Mutations in a minibinder against DivK

The target is the bacterial polar-differentiation response regulator DivK.

Target sequence: MRILIAEDHPDNREMLTRRLERRGYEVRCAENGAEAVDMAKESLPDLILMDISMPVMSGIEATKMLRQTPDTSAVKIVALTAHAMESARRECMEAGCDDFATKPVDFAGLIALIEKHAPVANRNV

Starting binder sequence: SERSERILQRFLDIAVYIFVQILRLFGDRVTDEYWDEVDRIFKRMYEPLYRRLQRIDEEERRRRGR

This is the structural model for those sequences.
């Protein structure tokens, strides 16, 4: 399963990448929303982890751009946010995110969300 | 508030920094169960801080509100 992580913080990228790779996921990283859109258009991932906490509006904006682009409009997007507030959740869902997870990340819970949205769920009976 | 968000973000940055230092020191010698426990510890520390900051923000809003 191919995962694209959009995260501007190098420690977050390292932590998520190494932990996901240990679980057998193929991981690529983008440092901002614009790069994430470009990378998804170049090679469509199975799921995007979109860090909404990035200091630029790139996560929400990138989600909207992906939904407006036919080739990427159906890609699964799970938002990562520092806020469990209803307003942050609503903003993510209105932009087109399929789900969200809060920071600090409960990695077992994150894996469950990833598998919930997996496009090849019947591959491992 | 902006102040509460900065405090919460600083906690998250520190937590991830600590995590990466542990990861670099111990690497693959540590099980996924151990990392899951570390996640739970950080989450337990974060939640009371978040709730406290929410209460402070609400009290400030009420004090400055109509």
């Amino acid at each position: 399963m191919r995962i694209l992580i959009a995260e501007d913080h190098p420690d977050n990228r390292e932590m998520l990448t190494r932990r996901l790779e240990r679980r057998g996921y193929e991981v690529r990283c983008a440092e901002n929303g614009a790069e994430a859109v470009d990378m998804a258009k170049e090679s469509l991932p199975d799921l995007i982890l979109m860090d909404i906490s990035m200091p630029v509006m790139s996560g929400i904006e990138a989600t909207k751009m992906l939904r407006q682009t036919p080739d990427t409009s159906a890609v699964k997007i799970v938002a990562l946010t520092a806020h469990a507030m209803e307003s942050a959740r609503r903003e993510c869902m209105e932009a087109g995110c399929d789900d969200f997870a809060t920071k600090p990340v409960d990695f077992a819970g994150l894996i469950a969300l990833i598998e919930k949205h997996a496009p090849v769920a019947n591959r491992n009976v | 508030s902006e102040r509460s968000e900065r405090i919460l973000q600083r906690f998250l940055d520190i937590a991830v920094y600590i995590f990466v230092q542990i990861l670099r020191l111990f690497g693959d010698r540590v099980t996924d169960e151990y990392w899951d426990e570390v996640d739970r510890i950080f989450k337990r520390m974060y939640e009371p801080l978040y709730r406290r900051l929410q209460r402070i923000d609400e009290e400030e809003r009420r004090r400055r509100g109509r």

All structures and effects here are computed rather than measured, with each effect judged by comparing predicted interfaces.

The first variant combines the binder mutations K43->I and R52->Y and is predicted to be beneficial. In the binder's second helix, K43 hydrogen-bonds to DivK's T102 and P104 backbone. Isoleucine gives up those bonds and rests against P104, still touching target D106. Position 52 has no lasting contact as either residue. A nonpolar side chain beside the proline ring is a plausible explanation, though the two effects are not separated. Both mutations enter the baseline.

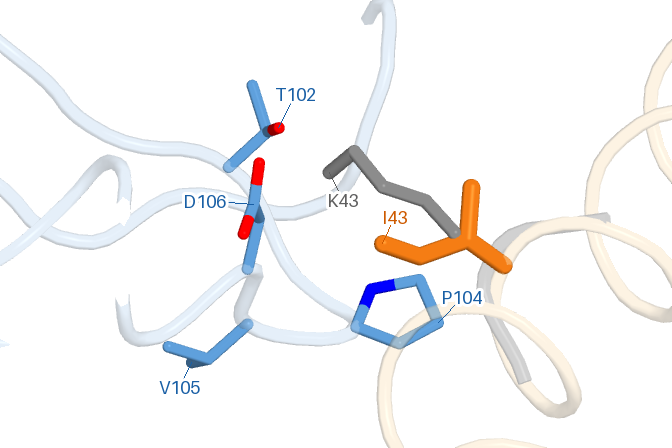
K43->I beside target T102, P104, V105 and D106, with the old side chain gray, the new one orange and target residues blue. In every panel, a dashed line is a polar contact in that particular model; the text goes by what most predictions agree on, which may be fewer bonds.

F19->M, in the binder's first helix, is also predicted to be beneficial. Phenylalanine lies against target M15 and R19, whereas methionine keeps only M15, and binder L23 and W35 now meet R19. The slimmer side chain may let its neighbors settle against the target helix, although binder D36 loses its salt bridge to R19. The methionine is carried forward.

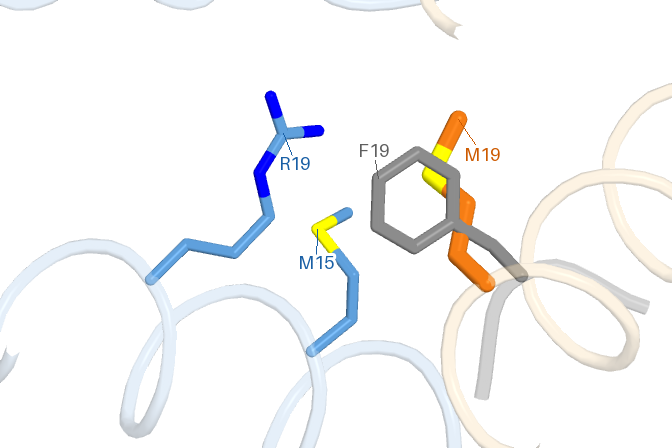
F19->M with target M15 and R19.

At the same position, M19->I is predicted to be neutral. Isoleucine touches target M15 just as methionine does, suggesting that either medium-sized hydrophobic side chain serves. The baseline keeps M19.

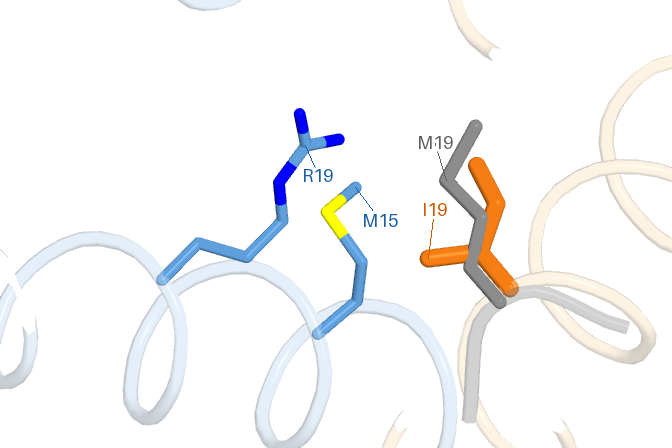
M19->I with target M15 and R19.

Together, D32->Y and D39->Y are predicted to be strongly deleterious. These second-helix aspartates form salt bridges, D32 with target R22 and R23, and D39 with target R19. The tyrosines find contacts of their own, Y32 along DivK's R19 and R22 and Y39 against its V105 and F107, but neither is charged. The added surface apparently cannot replace carboxylates facing a cluster of arginines.

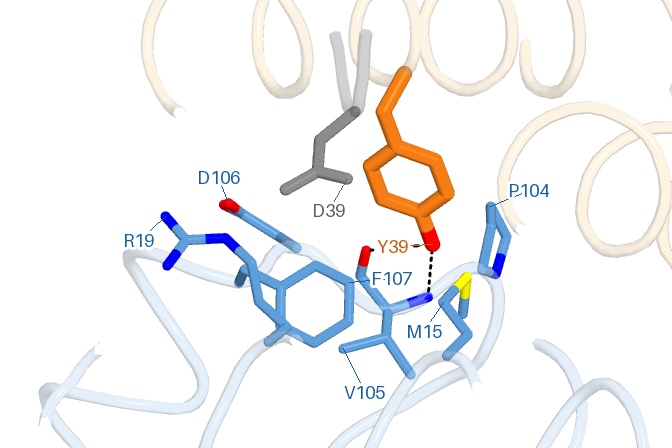
D39->Y amid target M15, R19 and P104 through F107.

The variant carrying L23->P and Y50->T is predicted to be strongly deleterious. Binder L23 lies across target M15, R18 and R19 and makes a backbone hydrogen bond to R18, while proline only grazes R18. In the second helix, threonine all but loses the contact that Y50 makes with target H83. Either loss could matter, and proline, lacking an amide hydrogen, may also distort the first helix.

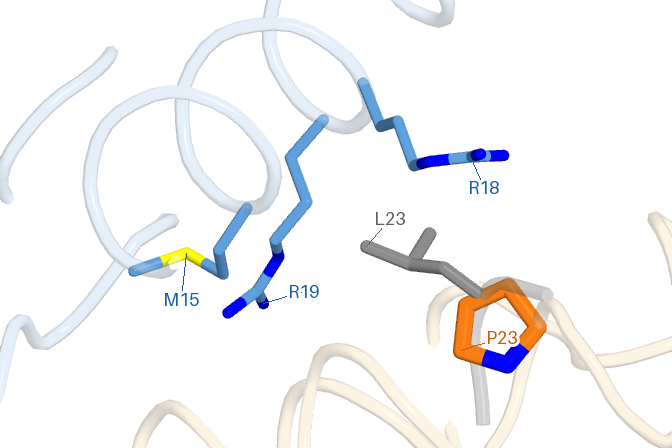
L23->P facing target M15, R18 and R19.

For Y17->G, the predicted effect is neutral. This first-helix position hardly reaches target D11 with or without its ring, so there is probably little direct interaction to lose. Some contacts rearrange elsewhere, and the baseline keeps the tyrosine.

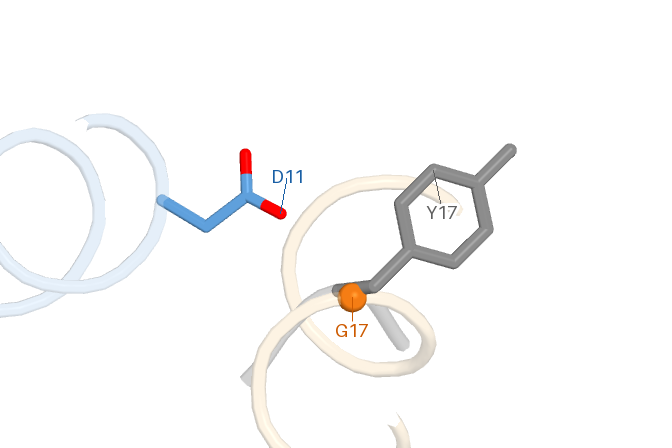
Y17->G near target D11.

Pairing L12->F with M19->R is predicted to be strongly deleterious. In the baseline's first helix, L12 sits against target K103 and P104, and M19 against target M15. The variant cannot be placed reliably on DivK, so there are no new contacts to interpret. The ring might be too bulky, or the arginine might be repelled by DivK's own arginines, but both ideas are conjecture.

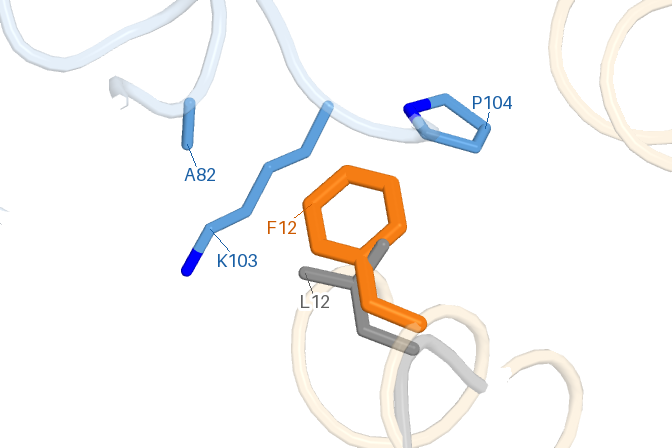
L12->F with target A82, K103 and P104.

Y46->W, in the second helix, comes out neutral in the prediction. Tryptophan preserves the tyrosine's contact with target P104 and extends to target A82. Aromatic faces generally sit well on proline, and either ring seems sufficient here. Y46 stays.

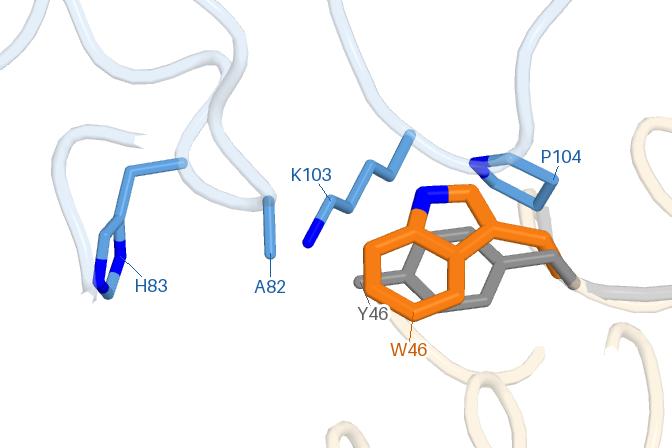
Y46->W beside target A82, H83, K103 and P104.

The combination of R24->M and V30->K is predicted to be deleterious. Binder R24 forms a salt bridge from the first helix to target E14, which methionine gives up for a marginal touch on target R18. In the binder's loop, position 30 keeps its backbone hydrogen bond to target R22 but now brings a positive charge near that arginine. The lost ion pair and the added charge could each contribute.

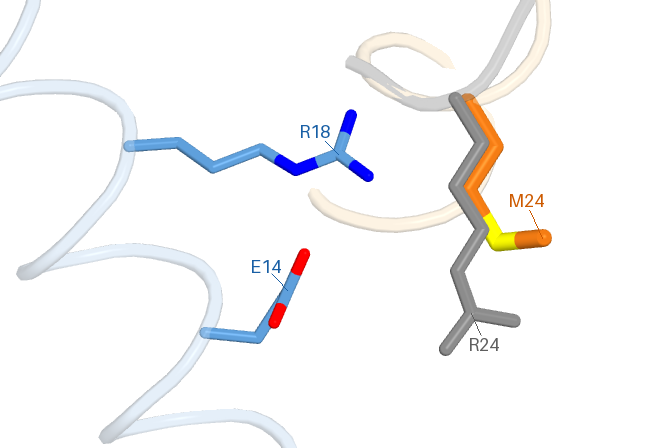
R24->M with target E14 and R18.

D13->E with D39->N is predicted to be strongly deleterious. Binder position 13 only brushes target H9 before and after. At position 39, the amide loses the salt bridge to target R19 and the contact with D106, and its hydrogen bond moves from the backbone of DivK's F107 to that of V105. Binder D36 picks up R19, while binder D28 lets go of target R22. Losing the charge at 39 seems the likelier cause, even though that charge sits near the target's acidic D106, but the pair does not isolate it.

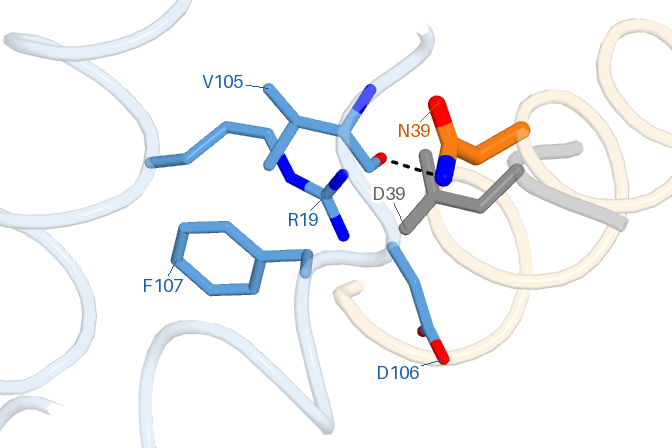
D39->N among target R19, V105, D106 and F107.

A variant with V16->S and V30->E is predicted to be deleterious. In the first helix, V16 nestles against target D11, N12 and M15. Serine keeps D11 and hydrogen-bonds to N12, but no longer reaches M15. Binder E30 retains the backbone bond to target R22, though nearby binder D28 loses its salt bridge to that arginine. The cost may lie in reduced nonpolar contact, the altered loop, or both.

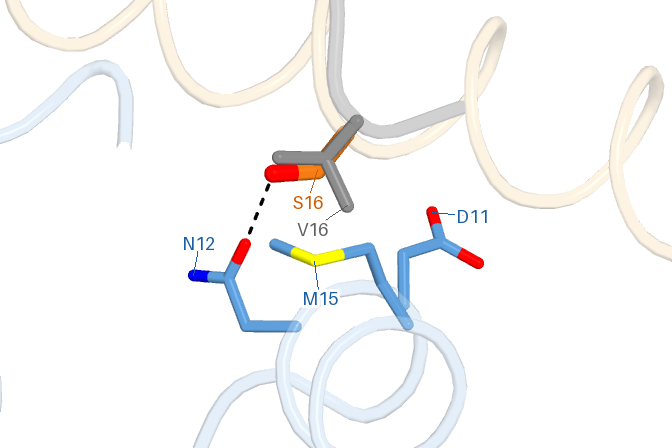
V16->S against target D11, N12 and M15.

On its own, Y46->V is predicted to be strongly deleterious. Valine still touches target P104, and binder V16 slips off target M15, so the contacts do not readily explain so large an effect. Since tryptophan is tolerated here, the position probably needs a broad aromatic face, which a small branched side chain cannot supply.

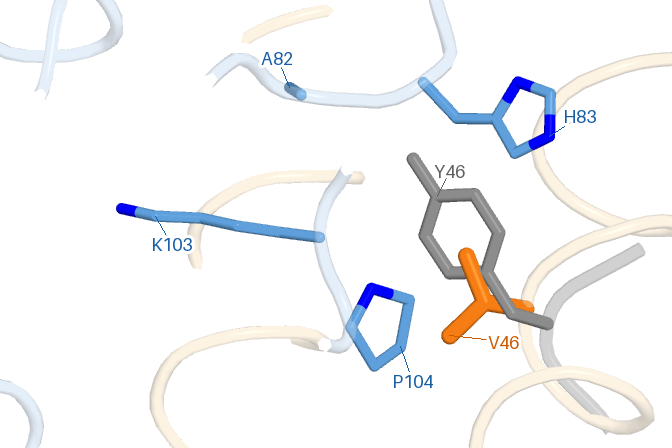
Y46->V beside target A82, H83, K103 and P104.

Making D32->N and D39->N at once is predicted to be strongly deleterious. Binder N32 hydrogen-bonds to target R22 and leans on R23, and binder N39 bonds to the target backbone at V105 and F107, but the salt bridges from both positions are gone. Asparagine is nearly the same size as aspartate, which points to charge as the important property at one or both sites.

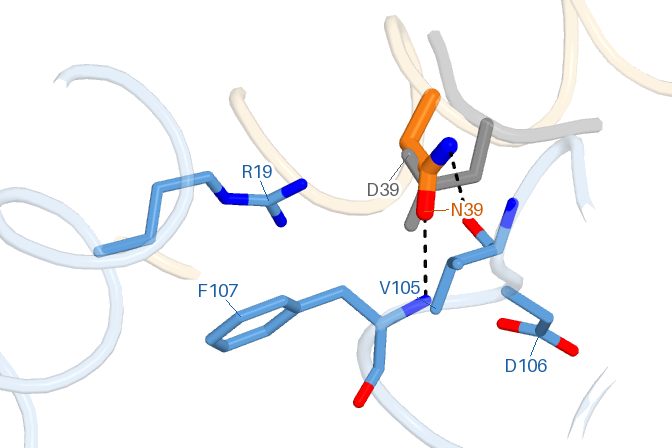
D39->N with target R19, V105, D106 and F107.

V20->N plus W35->K is predicted to be neutral. In the first helix, V20 contacts target D11, E14 and M15. Asparagine stays against E14 and M15 and hydrogen-bonds to the backbone of D11 and M15. In the second helix, lysine gives up the tryptophan's contact with target R19 and sits near the like charge of R22, while binder M19 and D36 engage R19. Gains and losses may cancel, and neither mutation is kept.

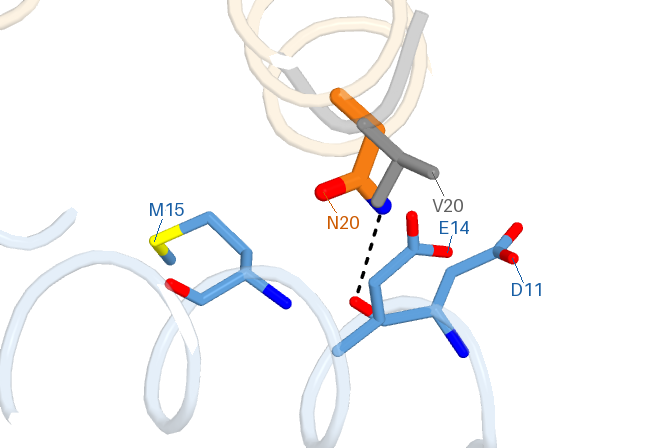
V20->N facing target D11, E14 and M15.

The prediction for V20->I with V30->W is strongly deleterious. Binder I20 meets the same target residues as valine, and W30 preserves the loop's backbone bond to target R22. Only the contact between binder L23 and target R19 disappears, which hardly accounts for the result. Both side chains grow, so crowding is one possibility.

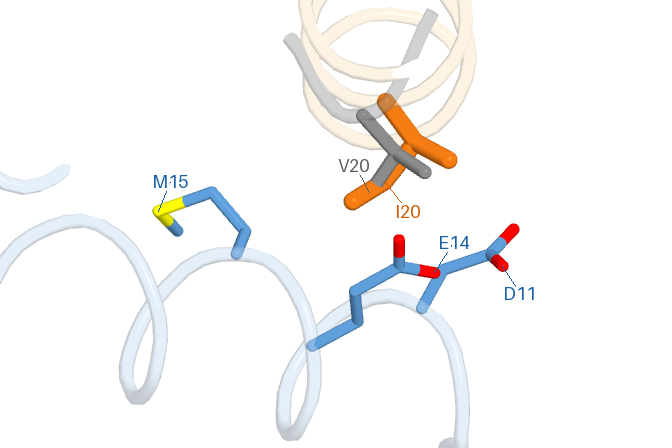
V20->I facing target D11, E14 and M15.

V16->T and P48->I are jointly predicted to be neutral. Threonine, shaped much like valine, holds on to target D11, N12 and M15 and adds a hydrogen bond to N12. It has the methyl group that serine lacks, which may be why it still reaches M15. Binder position 48 makes no consistent contact either way, and the baseline is unchanged.

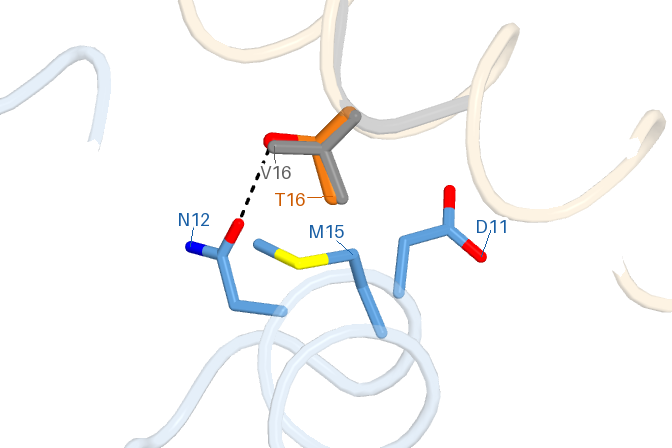
V16->T against target D11, N12 and M15.

A neutral effect is also predicted for F11->Q. This first-helix phenylalanine only skims target P104, and glutamine has no persistent partner, so the position appears peripheral. The baseline retains F11.

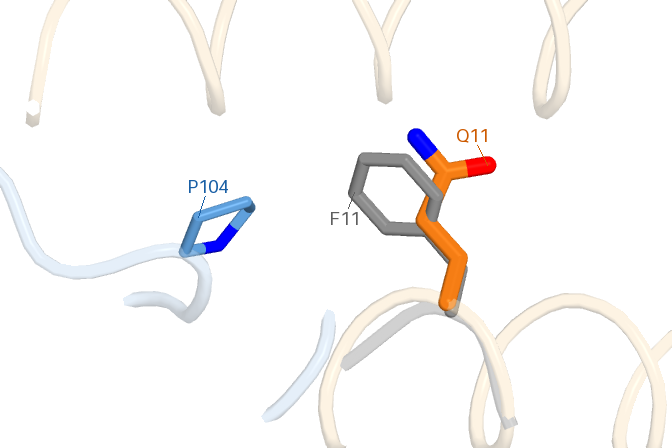
F11->Q near target P104.

In the second helix, D39->E with I43->R is predicted to be strongly deleterious. Glutamate keeps the salt bridge to target R19 and the bond to the F107 backbone, but leaves D106. Arginine stays against target P104 and D106 and adds a hydrogen bond to the P104 backbone. Further away, binder V20 loses target E14 and binder L23 loses target R19. The longer side chains may shift how the binder sits, so a negative charge at 39 does not by itself protect the interface.

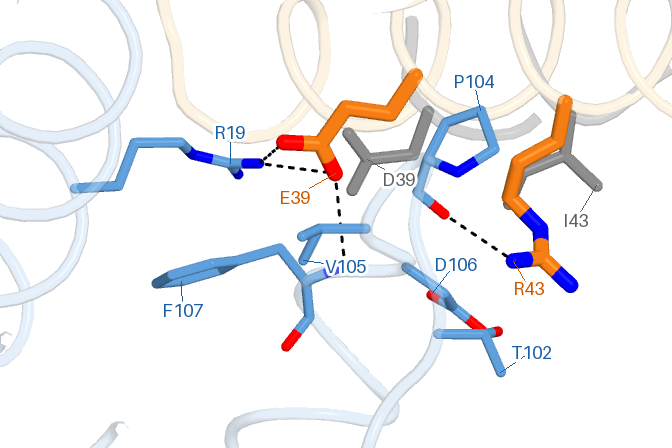
D39->E and I43->R with target R19, T102 and P104 through F107.

L23->I together with W35->L is predicted to be beneficial. Binder I23 stays on target R18 and R19 but gives up M15 and the backbone bond to R18. Where binder W35 pressed against target R19, leucine only brushes R19 and R22. Binder M19 now reaches R19, D36 forms a salt bridge with it, and the backbone of binder G27 bonds to target R22 as D28 releases it. Removing the bulky ring may improve access to R19, although neither mutation is tested alone. Both are kept.

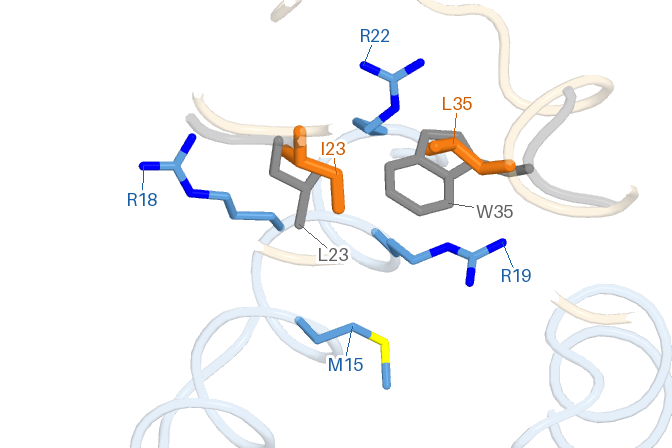
L23->I and W35->L with target M15, R18, R19 and R22.

This last variant is the best overall. It carries F19->M, L23->I, W35->L, K43->I and R52->Y, which together are predicted to be strongly beneficial relative to the start, and its interface is modelled with confidence.

Final binder sequence: SERSERILQRFLDIAVYIMVQIIRLFGDRVTDEYLDEVDRIFIRMYEPLYRYLQRIDEEERRRRGR

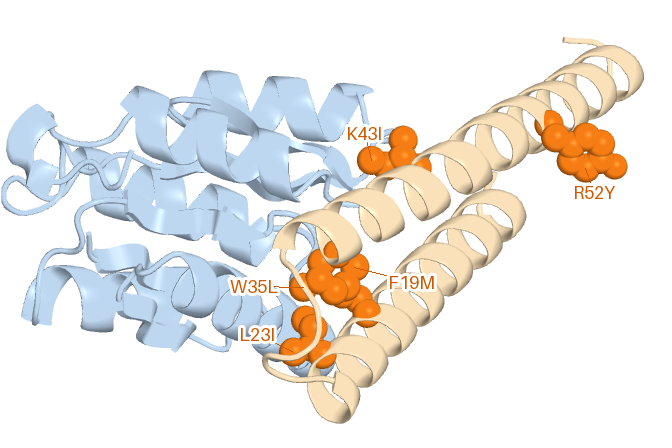
The whole final complex, with DivK pale blue, the binder pale orange and side chains that differ from the start as orange spheres.

The predictions favor a binder that answers DivK's R19, R22 and R23 with acidic side chains. Aspartates at binder positions 32 and 39 do this, supported by D36, while binder R24 pairs with target E14. Every variant that replaces D39 fares much worse, even with glutamate, although each also carries a second mutation.

Along the target helix from D11 to R19, the predictions favor modestly sized, mostly nonpolar binder residues: valine or threonine at 16, methionine or isoleucine at 19, valine at 20, and isoleucine at 23 paired with leucine at 35. Around target P104, they favor leucine at binder position 12, isoleucine at 43 and an aromatic ring at 46, with binder Y50 lying against target A84. The loop holds target R22 through its backbone, and binder positions 11, 17 and 48 appear tolerant.

The clearest single change to avoid is shrinking the aromatic at 46 to valine. The paired mutations also argue against removing the charges at 24, 32 and 39, and against phenylalanine at 12, serine at 16, arginine at 19 or 43, proline at 23, and added bulk at 20 and 30 together.